Student: The target is a helix-turn-helix transcriptional regulator from Morganella morganii.

Target sequence: MSLNQSDRMSLNKSAGALIRDLRKKKKISGEVLAGFVGVTQQQISRYERGETELTLGKLQEIAGFLGLSFWQFTDLLYSYHIKYINKK

Starting nanobody, numbered sequentially along the chain: QVQLVESGGGSVQAGGSLRLSCAASGSTSSIKWRGWFRQAPGKEREGVAALYIERGVAYYADSVKGRFTVSLDNAKNTVYLQMNSLKPEDTALYYCAALLSPSLVRVLRGEFDYWGQGTQVTVSA

The two are predicted to dock like this:
């Protein structure tokens, strides 16, 4: 897969959407997640809206809190990203 | 391969304080969460507090917020539950627990890997 800046922003939005949906399905507030990740609630919101990039380590940490291995998260991310691309 | 031993339970009058201890032994480096739970007679076991080891951040049940504090002594592998302003409804068998997964979901569901035997706390009116 070839990624340029537009593709990176799109993948970043897909990752944020997945985090938000998983968090909400598991009834975890953004404030609670922020506290355990070590960031502000506003930063969690930025991650979820795809307004800032997540490192692999941060993704692994968030996925772990949400009950997923890093690889389980990436499998779901692929599905979310395909849905996101096809929406356009 | 983790063993947990609680201590510090006892009887106290309402408004009093107690500090519970939970010493961990065995393969303790894999522990991601240390938790405190309680069960009163005839009631379901409920979560009281949980500590995420890596960041030292704690989660508390609403019923104990502001009154209970969890802390960790890494050198002794011991977690404490400081219980202040105790009420008769705090009377229960208190358990400590350990979780090897970082999953906050399992923490909120009380799905921990290892459990202590429990220590009785009795708060008289």
């Amino acid at each position: 897969m070839s990624l340029n800046q537009s593709d990176r922003m799109s993948l970043n939005k897909s990752a944020g959407a997945l985090i938000r949906d998983l968090r909400k399905k598991k009834k975890i507030s953004g404030e609670v997640l922020a506290g355990f990740v070590g960031v502000t609630q506003q930063q969690i919101s930025r991650y979820e809206r795809g307004e800032t990039e997540l490192t692999l380590g941060k993704l692994q940490e968030i996925a772990g809190f949400l009950g997923l291995s890093f690889w389980q998260f990436t499998d779901l991310l692929y599905s979310y990203h395909i849905k996101y691309i096809n929406k356009k | 391969q983790v063993q947990l031993v609680e201590s510090g339970g006892g009887s106290v009058q309402a408004g009093g304080s107690l500090r519970l201890s939970c010493a961990a032994s065995g393969s303790t480096s894999s522990i991601k969460w240390r938790g405190w739970f309680r069960q009163a007679p005839g009631k379901e076991r409920e979560g009281v507090a949980a500590l995420y080891i890596e960041r030292g951040v704690a989660y508390y049940a609403d019923s104990v917020k502001g009154r209970f504090t969890v802390s960790l002594d890494n050198a002794k592998n011991t977690v404490y539950l400081q219980m202040n302003s105790l009420k008769p409804e705090d009377t229960a068998l208190y358990y400590c627990a350990a979780l090897l997964s970082p999953s906050l979901v399992r923490v909120l569901r009380g799905e921990f890997d290892y459990w202590g035997q429990g220590t009785q706390v009795t708060v008289s009116a």

Tutor: All structures and binding outcomes here are computational estimates, and none has been measured.

Student: What happens with p.Tyr52Lys/p.Tyr59Phe/p.Val105Asp?

Tutor: It ranks far lower, with no reliable pose. In the parent sequence, CDR2's Tyr52 lies against target Phe36 and Phe65, Tyr59 against target Val32 and Phe36, and CDR3's Val105 against target Lys26 and Leu66. New charges may disrupt this largely nonpolar packing, but no single edit can be blamed.

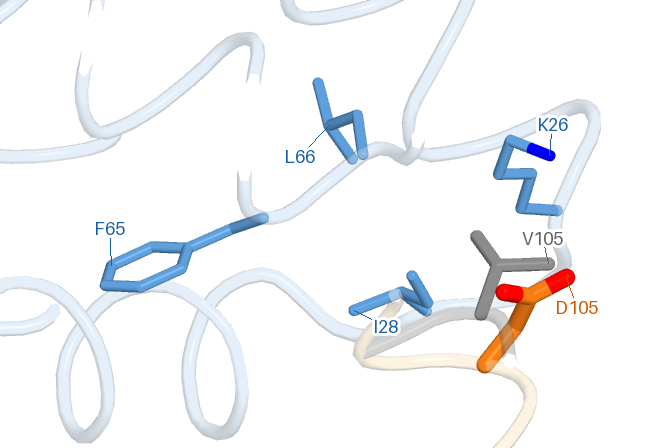
The p.Val105Asp edit near Lys26, Ile28, Phe65 and Leu66, with the old side chain gray, the new one orange and target residues blue. The close-ups each come from a single predicted structure, whose polar contacts are dashed; the text goes by what most predictions agree on, which may be fewer bonds.

Student: And p.Arg106Ala, in CDR3?

Tutor: Predicted binding is essentially unchanged. Neither side chain keeps in contact with the target, so the parent sequence stays.

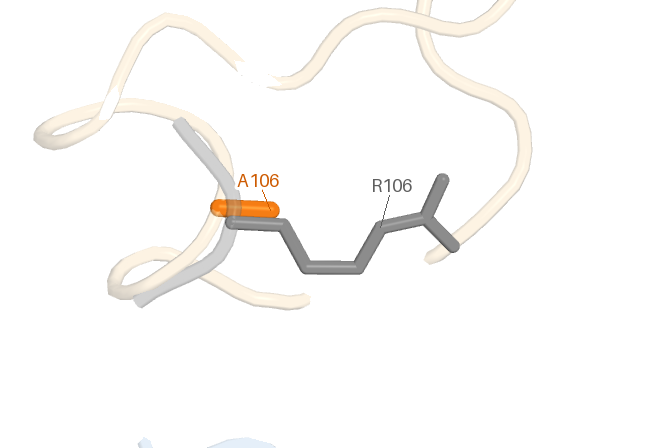
The p.Arg106Ala edit, with no target residue near enough to draw.

Student: What about p.Arg55Ser, in CDR2?

Tutor: It is a much poorer predicted binder. Arg55 forms a salt bridge with target Glu61 and hydrogen-bonds to the backbone of target Phe36 and Val37, despite the like charge of target Lys58 nearby. Serine gives no dependable pose, probably because it lacks the reach and charge.

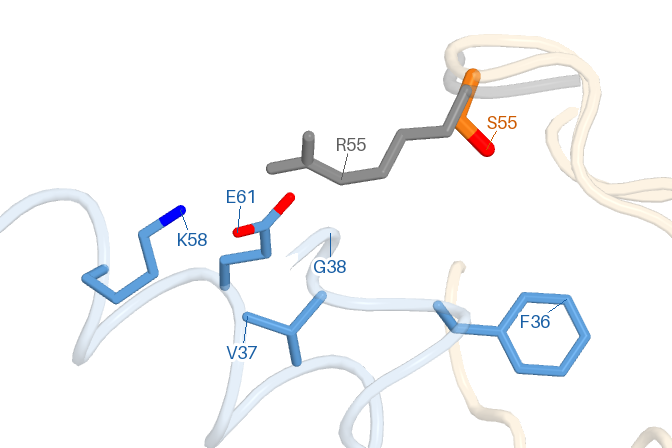
The p.Arg55Ser edit beside target Phe36, Val37, Lys58 and Glu61.

Student: How does p.Ser103Asn/p.Val105Glu fare?

Tutor: It ranks higher and becomes the parent sequence. In CDR3, Ser103 only grazes the target, whereas Asn103 rests on target Gly67. Glu105 gives up valine's contact with target Leu66 but adds a salt bridge to target Lys26. That charge pairing is a plausible cause, though this trial cannot separate the edits.

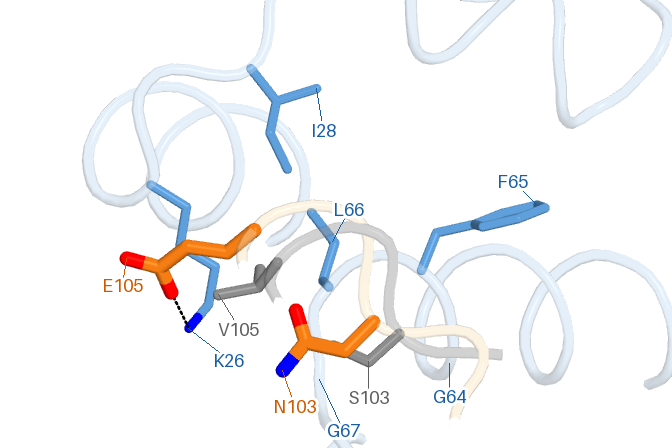
The p.Ser103Asn/p.Val105Glu edits near target Lys26, Ile28, Leu66 and Gly67.

Student: What does p.Glu105Leu do?

Tutor: Predicted binding is sharply reduced. Leucine touches target Lys26 and Ile28 but cannot form the salt bridge, and nonpolar contact apparently does not compensate.

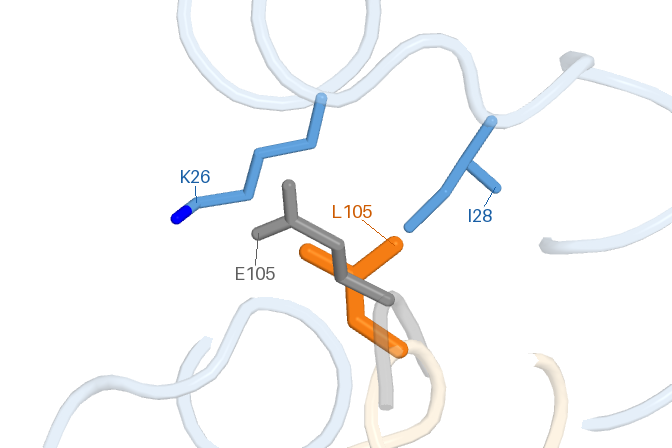
The p.Glu105Leu edit beside target Lys26 and Ile28.

Student: And p.Val57Tyr, in CDR2?

Tutor: It underperforms badly in silico. Val57 sits against target Phe36, and tyrosine keeps that contact while also reaching target Gly35. These contacts do not explain the drop.

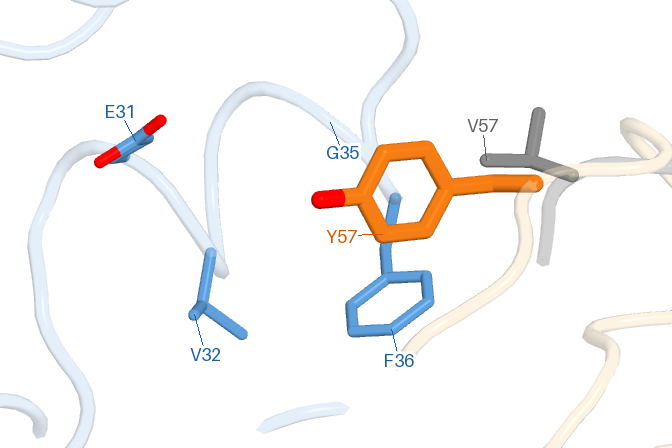
The p.Val57Tyr edit near target Glu31, Val32, Gly35 and Phe36.

Student: What comes of p.Tyr52Asp/p.Arg55Tyr/p.Leu108Arg?

Tutor: It ranks much lower and has no trustworthy pose. The binder loses the ring lying on target Phe36 and Phe65, along with the positive partner for target Glu61. CDR3's Leu108, which only brushes target Lys27 and Ile28, also becomes charged. Any of these could contribute.

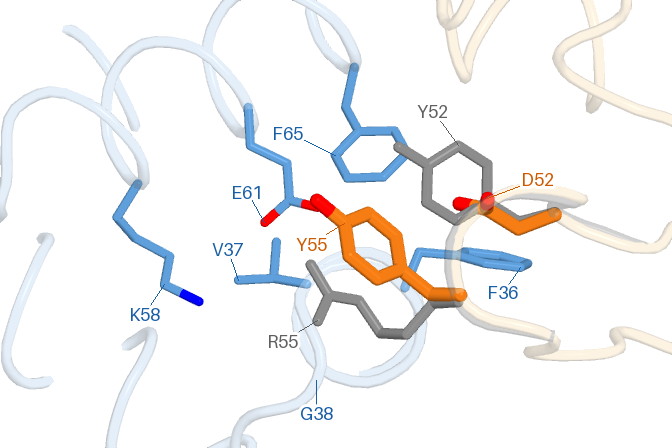
The p.Tyr52Asp and p.Arg55Tyr edits laid onto the parent sequence's pose, near target Phe36, Glu61 and Phe65.

Student: How about p.Tyr59Phe/p.Glu105Met?

Tutor: This is expected to be a far weaker binder, with no settled pose. Phenylalanine retains the ring that meets target Val32 and Phe36, dropping only the hydroxyl, while methionine cannot pair with the charge of target Lys26. The latter is the likelier problem, judging by the leucine trial.

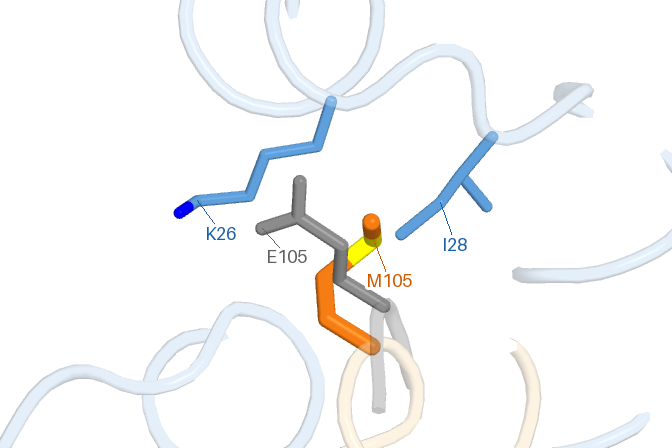
The p.Glu105Met edit beside target Lys26 and Ile28.

Student: And p.Glu105Tyr?

Tutor: Predicted binding is reduced. Tyrosine still lies against target Lys26, but the salt bridge is gone, again suggesting that touching this lysine is worth less than pairing with its charge.

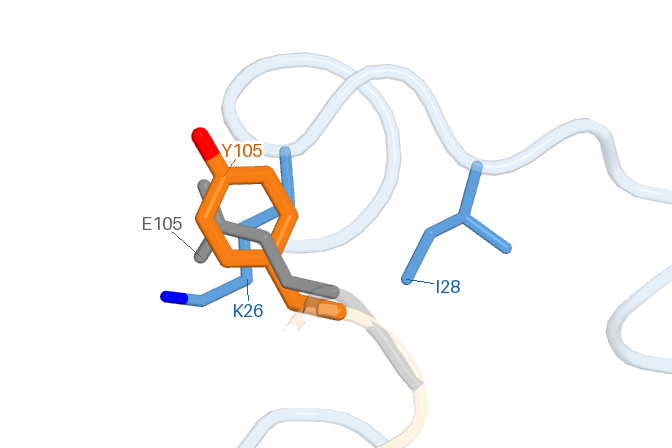
The p.Glu105Tyr edit beside target Lys26 and Ile28.

Student: What about p.Arg55Lys?

Tutor: It outperforms in silico and is carried forward. Lysine keeps the salt bridge to target Glu61 and the hydrogen bonds to the backbone of target Phe36 and Val37, while shedding arginine's packing against Val37 and Gly38. Target Lys58 remains close. The smaller charged tip may fit more easily, but the contacts do not establish why it gains.

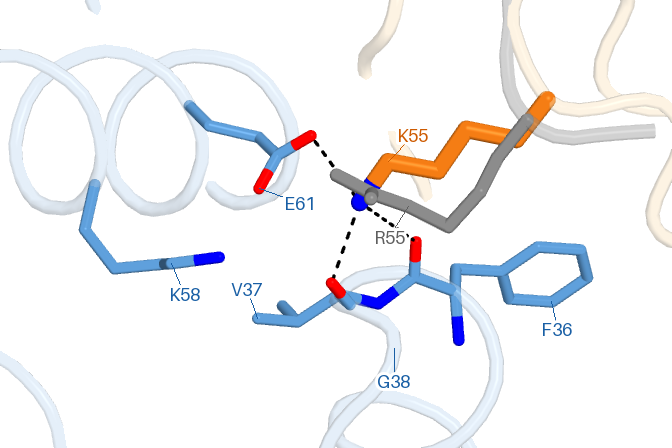
The p.Arg55Lys edit among target Phe36, Val37, Gly38, Lys58 and Glu61.

Student: How does p.Lys55Arg/p.Val57Lys/p.Pro102Asn compare?

Tutor: It ranks far lower, without a credible pose. Besides restoring the less favored arginine, it puts a charge where Val57 meets target Phe36 and removes the CDR3 proline resting on target Gly64. Losing proline might loosen the loop, but the effects are entangled.

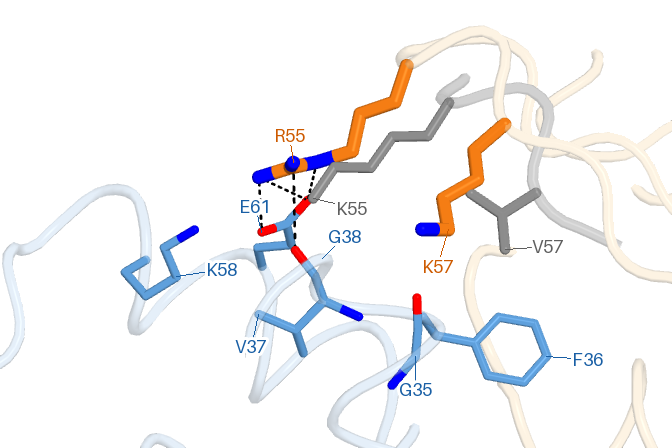
The p.Lys55Arg and p.Val57Lys edits near target Phe36, Val37, Lys58 and Glu61.

Student: And p.Lys55Arg/p.Pro102Asn/p.Glu105Val?

Tutor: Predicted binding is greatly reduced. Arg55 still pairs with target Glu61, and Asn102 still touches target Gly64. Val105 regains target Leu66 but forfeits the salt bridge to Lys26. Binder Asn103 also leaves target Gly67, and binder Leu104 leaves target Leu33, so weakened CDR3 contacts may account for some of the loss.

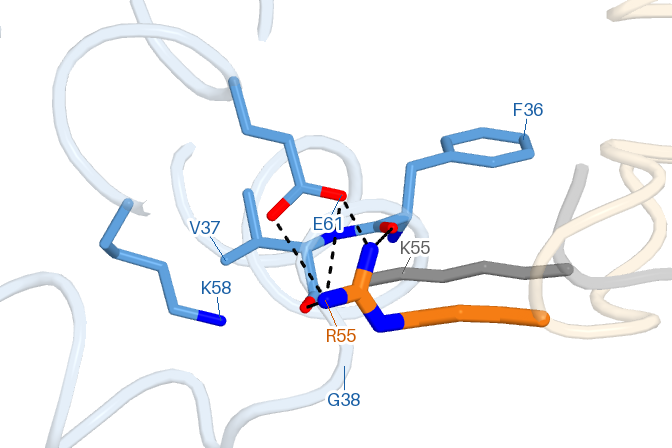
The p.Lys55Arg edit near target Phe36, Val37, Gly38 and Glu61.

Student: What does p.Asn103Ser do?

Tutor: It ranks about level, so Asn103 stays. Packing against target Gly67 gives way to a main-chain hydrogen bond with target Gly64. This suggests that Glu105 supplied most of the gain when it arrived with Asn103.

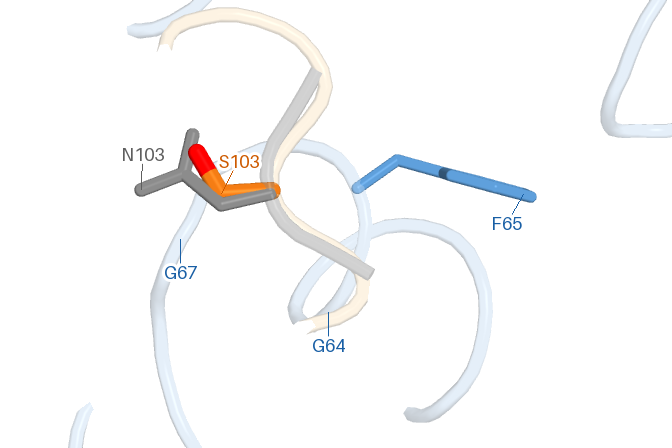
The p.Asn103Ser edit beside target Gly64, Phe65 and Gly67.

Student: What about p.Val57Tyr, now alongside Lys55?

Tutor: It is a far poorer predicted binder. Tyrosine extends beyond target Phe36 to Val37, Gly38 and Glu61, hydrogen-bonding to the Val37 backbone, and binder Val107 and Leu108 gain contacts. However, binder Tyr52 loses its packing on target Phe36, and Lys55 its hydrogen bond to that residue. The larger ring may be displacing useful neighbors.

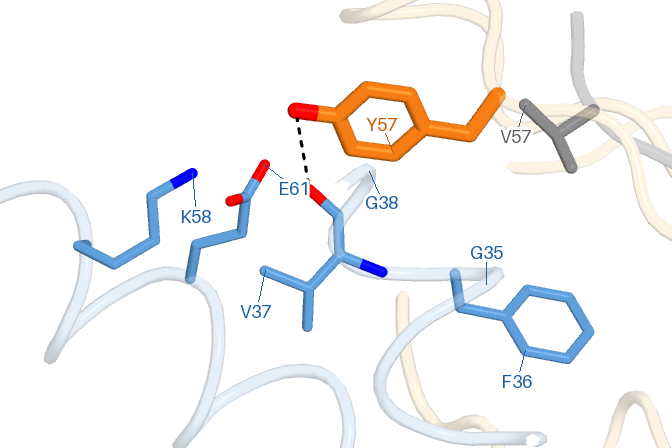
The p.Val57Tyr edit near target Phe36, Val37, Gly38 and Glu61.

Student: And p.Leu104Ile, in CDR3?

Tutor: It ranks lower. Leu104 nestles among target Ile28, Val32, Leu33, Phe36 and Phe65, with a main-chain hydrogen bond to Phe65. Isoleucine keeps that bond but misses Val32 and Leu33. Binder Tyr52 and Lys55 lose contacts with target Phe36, although Tyr59 and Leu108 gain some. Branching nearer the backbone seems to suit this hydrophobic patch less well.

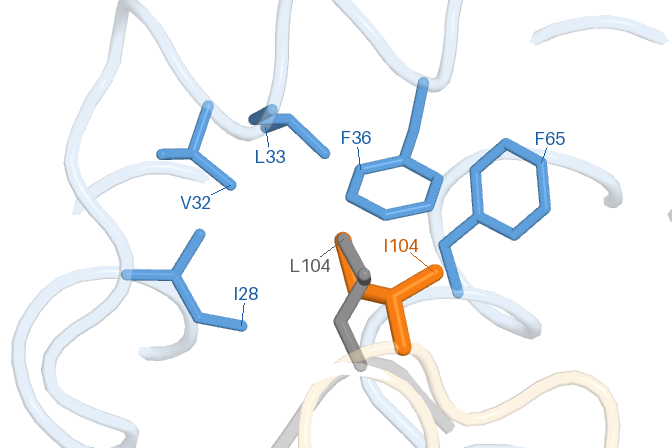
The p.Leu104Ile edit among target Ile28, Val32, Leu33, Phe36 and Phe65.

Student: What happens with p.Tyr52Leu/p.Lys55Ile?

Tutor: It underperforms heavily in silico, and no convincing pose emerges. Leucine removes the aromatic ring facing target Phe36 and Phe65. Isoleucine can provide neither lysine's salt bridge to target Glu61 nor its side-chain hydrogen bonds. Either loss could matter.

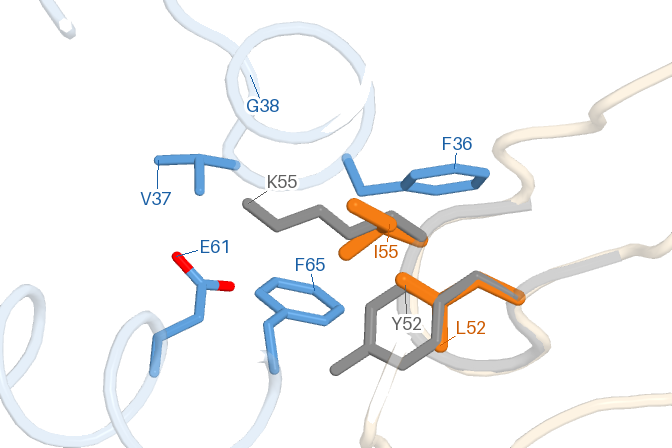
The p.Tyr52Leu/p.Lys55Ile edits laid onto the parent sequence's pose, near target Phe36, Glu61 and Phe65.

Student: How about p.Trp33Ile/p.Lys55Asn/p.Leu104Tyr?

Tutor: It is expected to be a much weaker binder, again with no reliable pose. CDR1 loses the tryptophan lying against target Phe36 and Phe65, Asn55 offers no charge to target Glu61, and Tyr104 may be too bulky for leucine's niche. Their separate contributions are unknown.

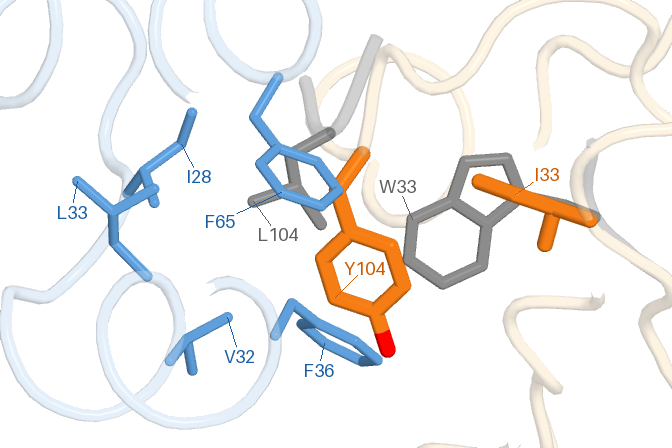
The p.Trp33Ile and p.Leu104Tyr edits laid onto the parent sequence's pose, near target Ile28, Phe36 and Phe65.

Student: And p.Glu105Leu/p.Leu108Pro?

Tutor: It ranks far lower, and its pose is uncertain. Leu105 removes the salt bridge to target Lys26, an edit already costly alone. Proline replaces a leucine touching target Ile28 and could also distort CDR3.

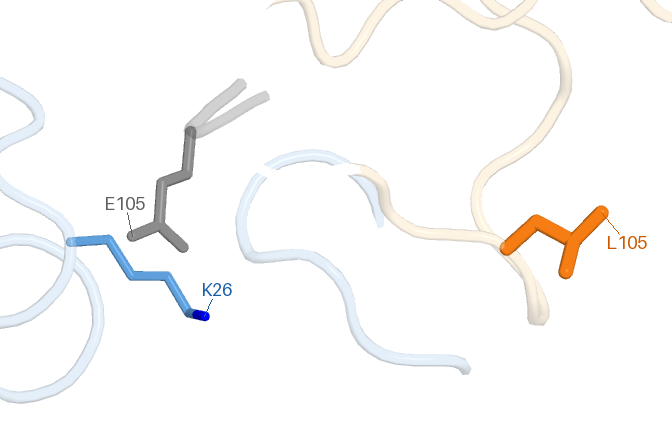
The p.Glu105Leu edit laid onto the parent sequence's pose, beside target Lys26.

Student: What comes of p.Trp33Ile/p.Val57Tyr/p.Arg109Leu?

Tutor: Predicted binding is improved, and all three edits are kept. Binder Ile33 only skims target Phe36, where tryptophan covered Phe36 and Phe65. Tyr57 lies on target Gly35 and Phe36, and Pro102 gains target Phe65, though Lys55 loses its hydrogen bond to Phe36. CDR3 position 109 makes no lasting contact before or after.

Since Tyr57 alone ranks far lower, one or both companion edits must change the picture. Removing the bulky tryptophan may let the loops settle around the target's phenylalanines, but no trial isolates that.

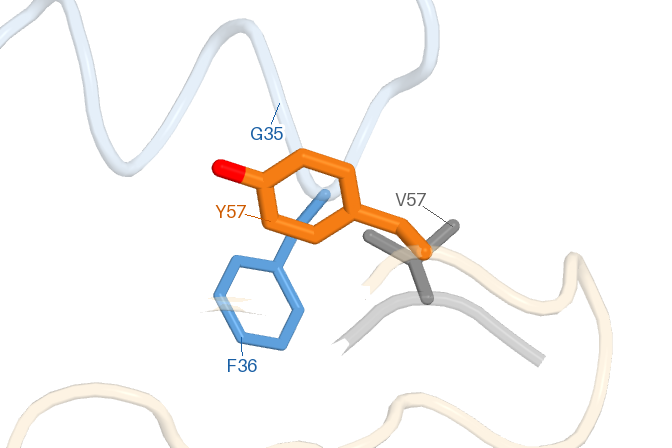
The p.Val57Tyr edit beside target Gly35 and Phe36.

Student: Which design is best overall?

Tutor: That one, which ranks far higher than the start and has a confidently predicted interface. It carries p.Trp33Ile/p.Arg55Lys/p.Val57Tyr/p.Ser103Asn/p.Val105Glu/p.Arg109Leu.

Its sequence is: QVQLVESGGGSVQAGGSLRLSCAASGSTSSIKIRGWFRQAPGKEREGVAALYIEKGYAYYADSVKGRFTVSLDNAKNTVYLQMNSLKPEDTALYYCAALLSPNLERVLLGEFDYWGQGTQVTVSA

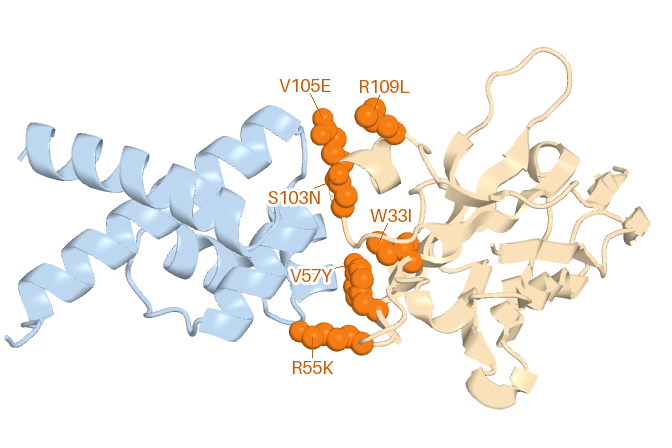
The final complex, with the target pale blue, the binder pale orange and side chains that differ from the start as orange spheres.

Student: So what does this target want from a binder?

Tutor: The predictions favor nonpolar cover for the patch around target Phe36 and Phe65, flanked by complementary charges. On the binder, Leu104 fits that patch better than isoleucine. Tyr52, Tyr59 and Pro102 also line it, though they are only ever changed alongside other residues, so their individual importance is uncertain.

Binder position 55 favors a long, positive side chain for target Glu61, with lysine ahead of arginine. Position 105 favors glutamate for target Lys26. Position 103 accepts serine or asparagine, and position 106 tolerates alanine.

The predictions argue against neutral residues at 55 or 105, and against tyrosine at 57 without its companions Ile33 and Leu109. Extra contact is not necessarily a gain, especially if it costs a salt bridge or displaces a neighbor.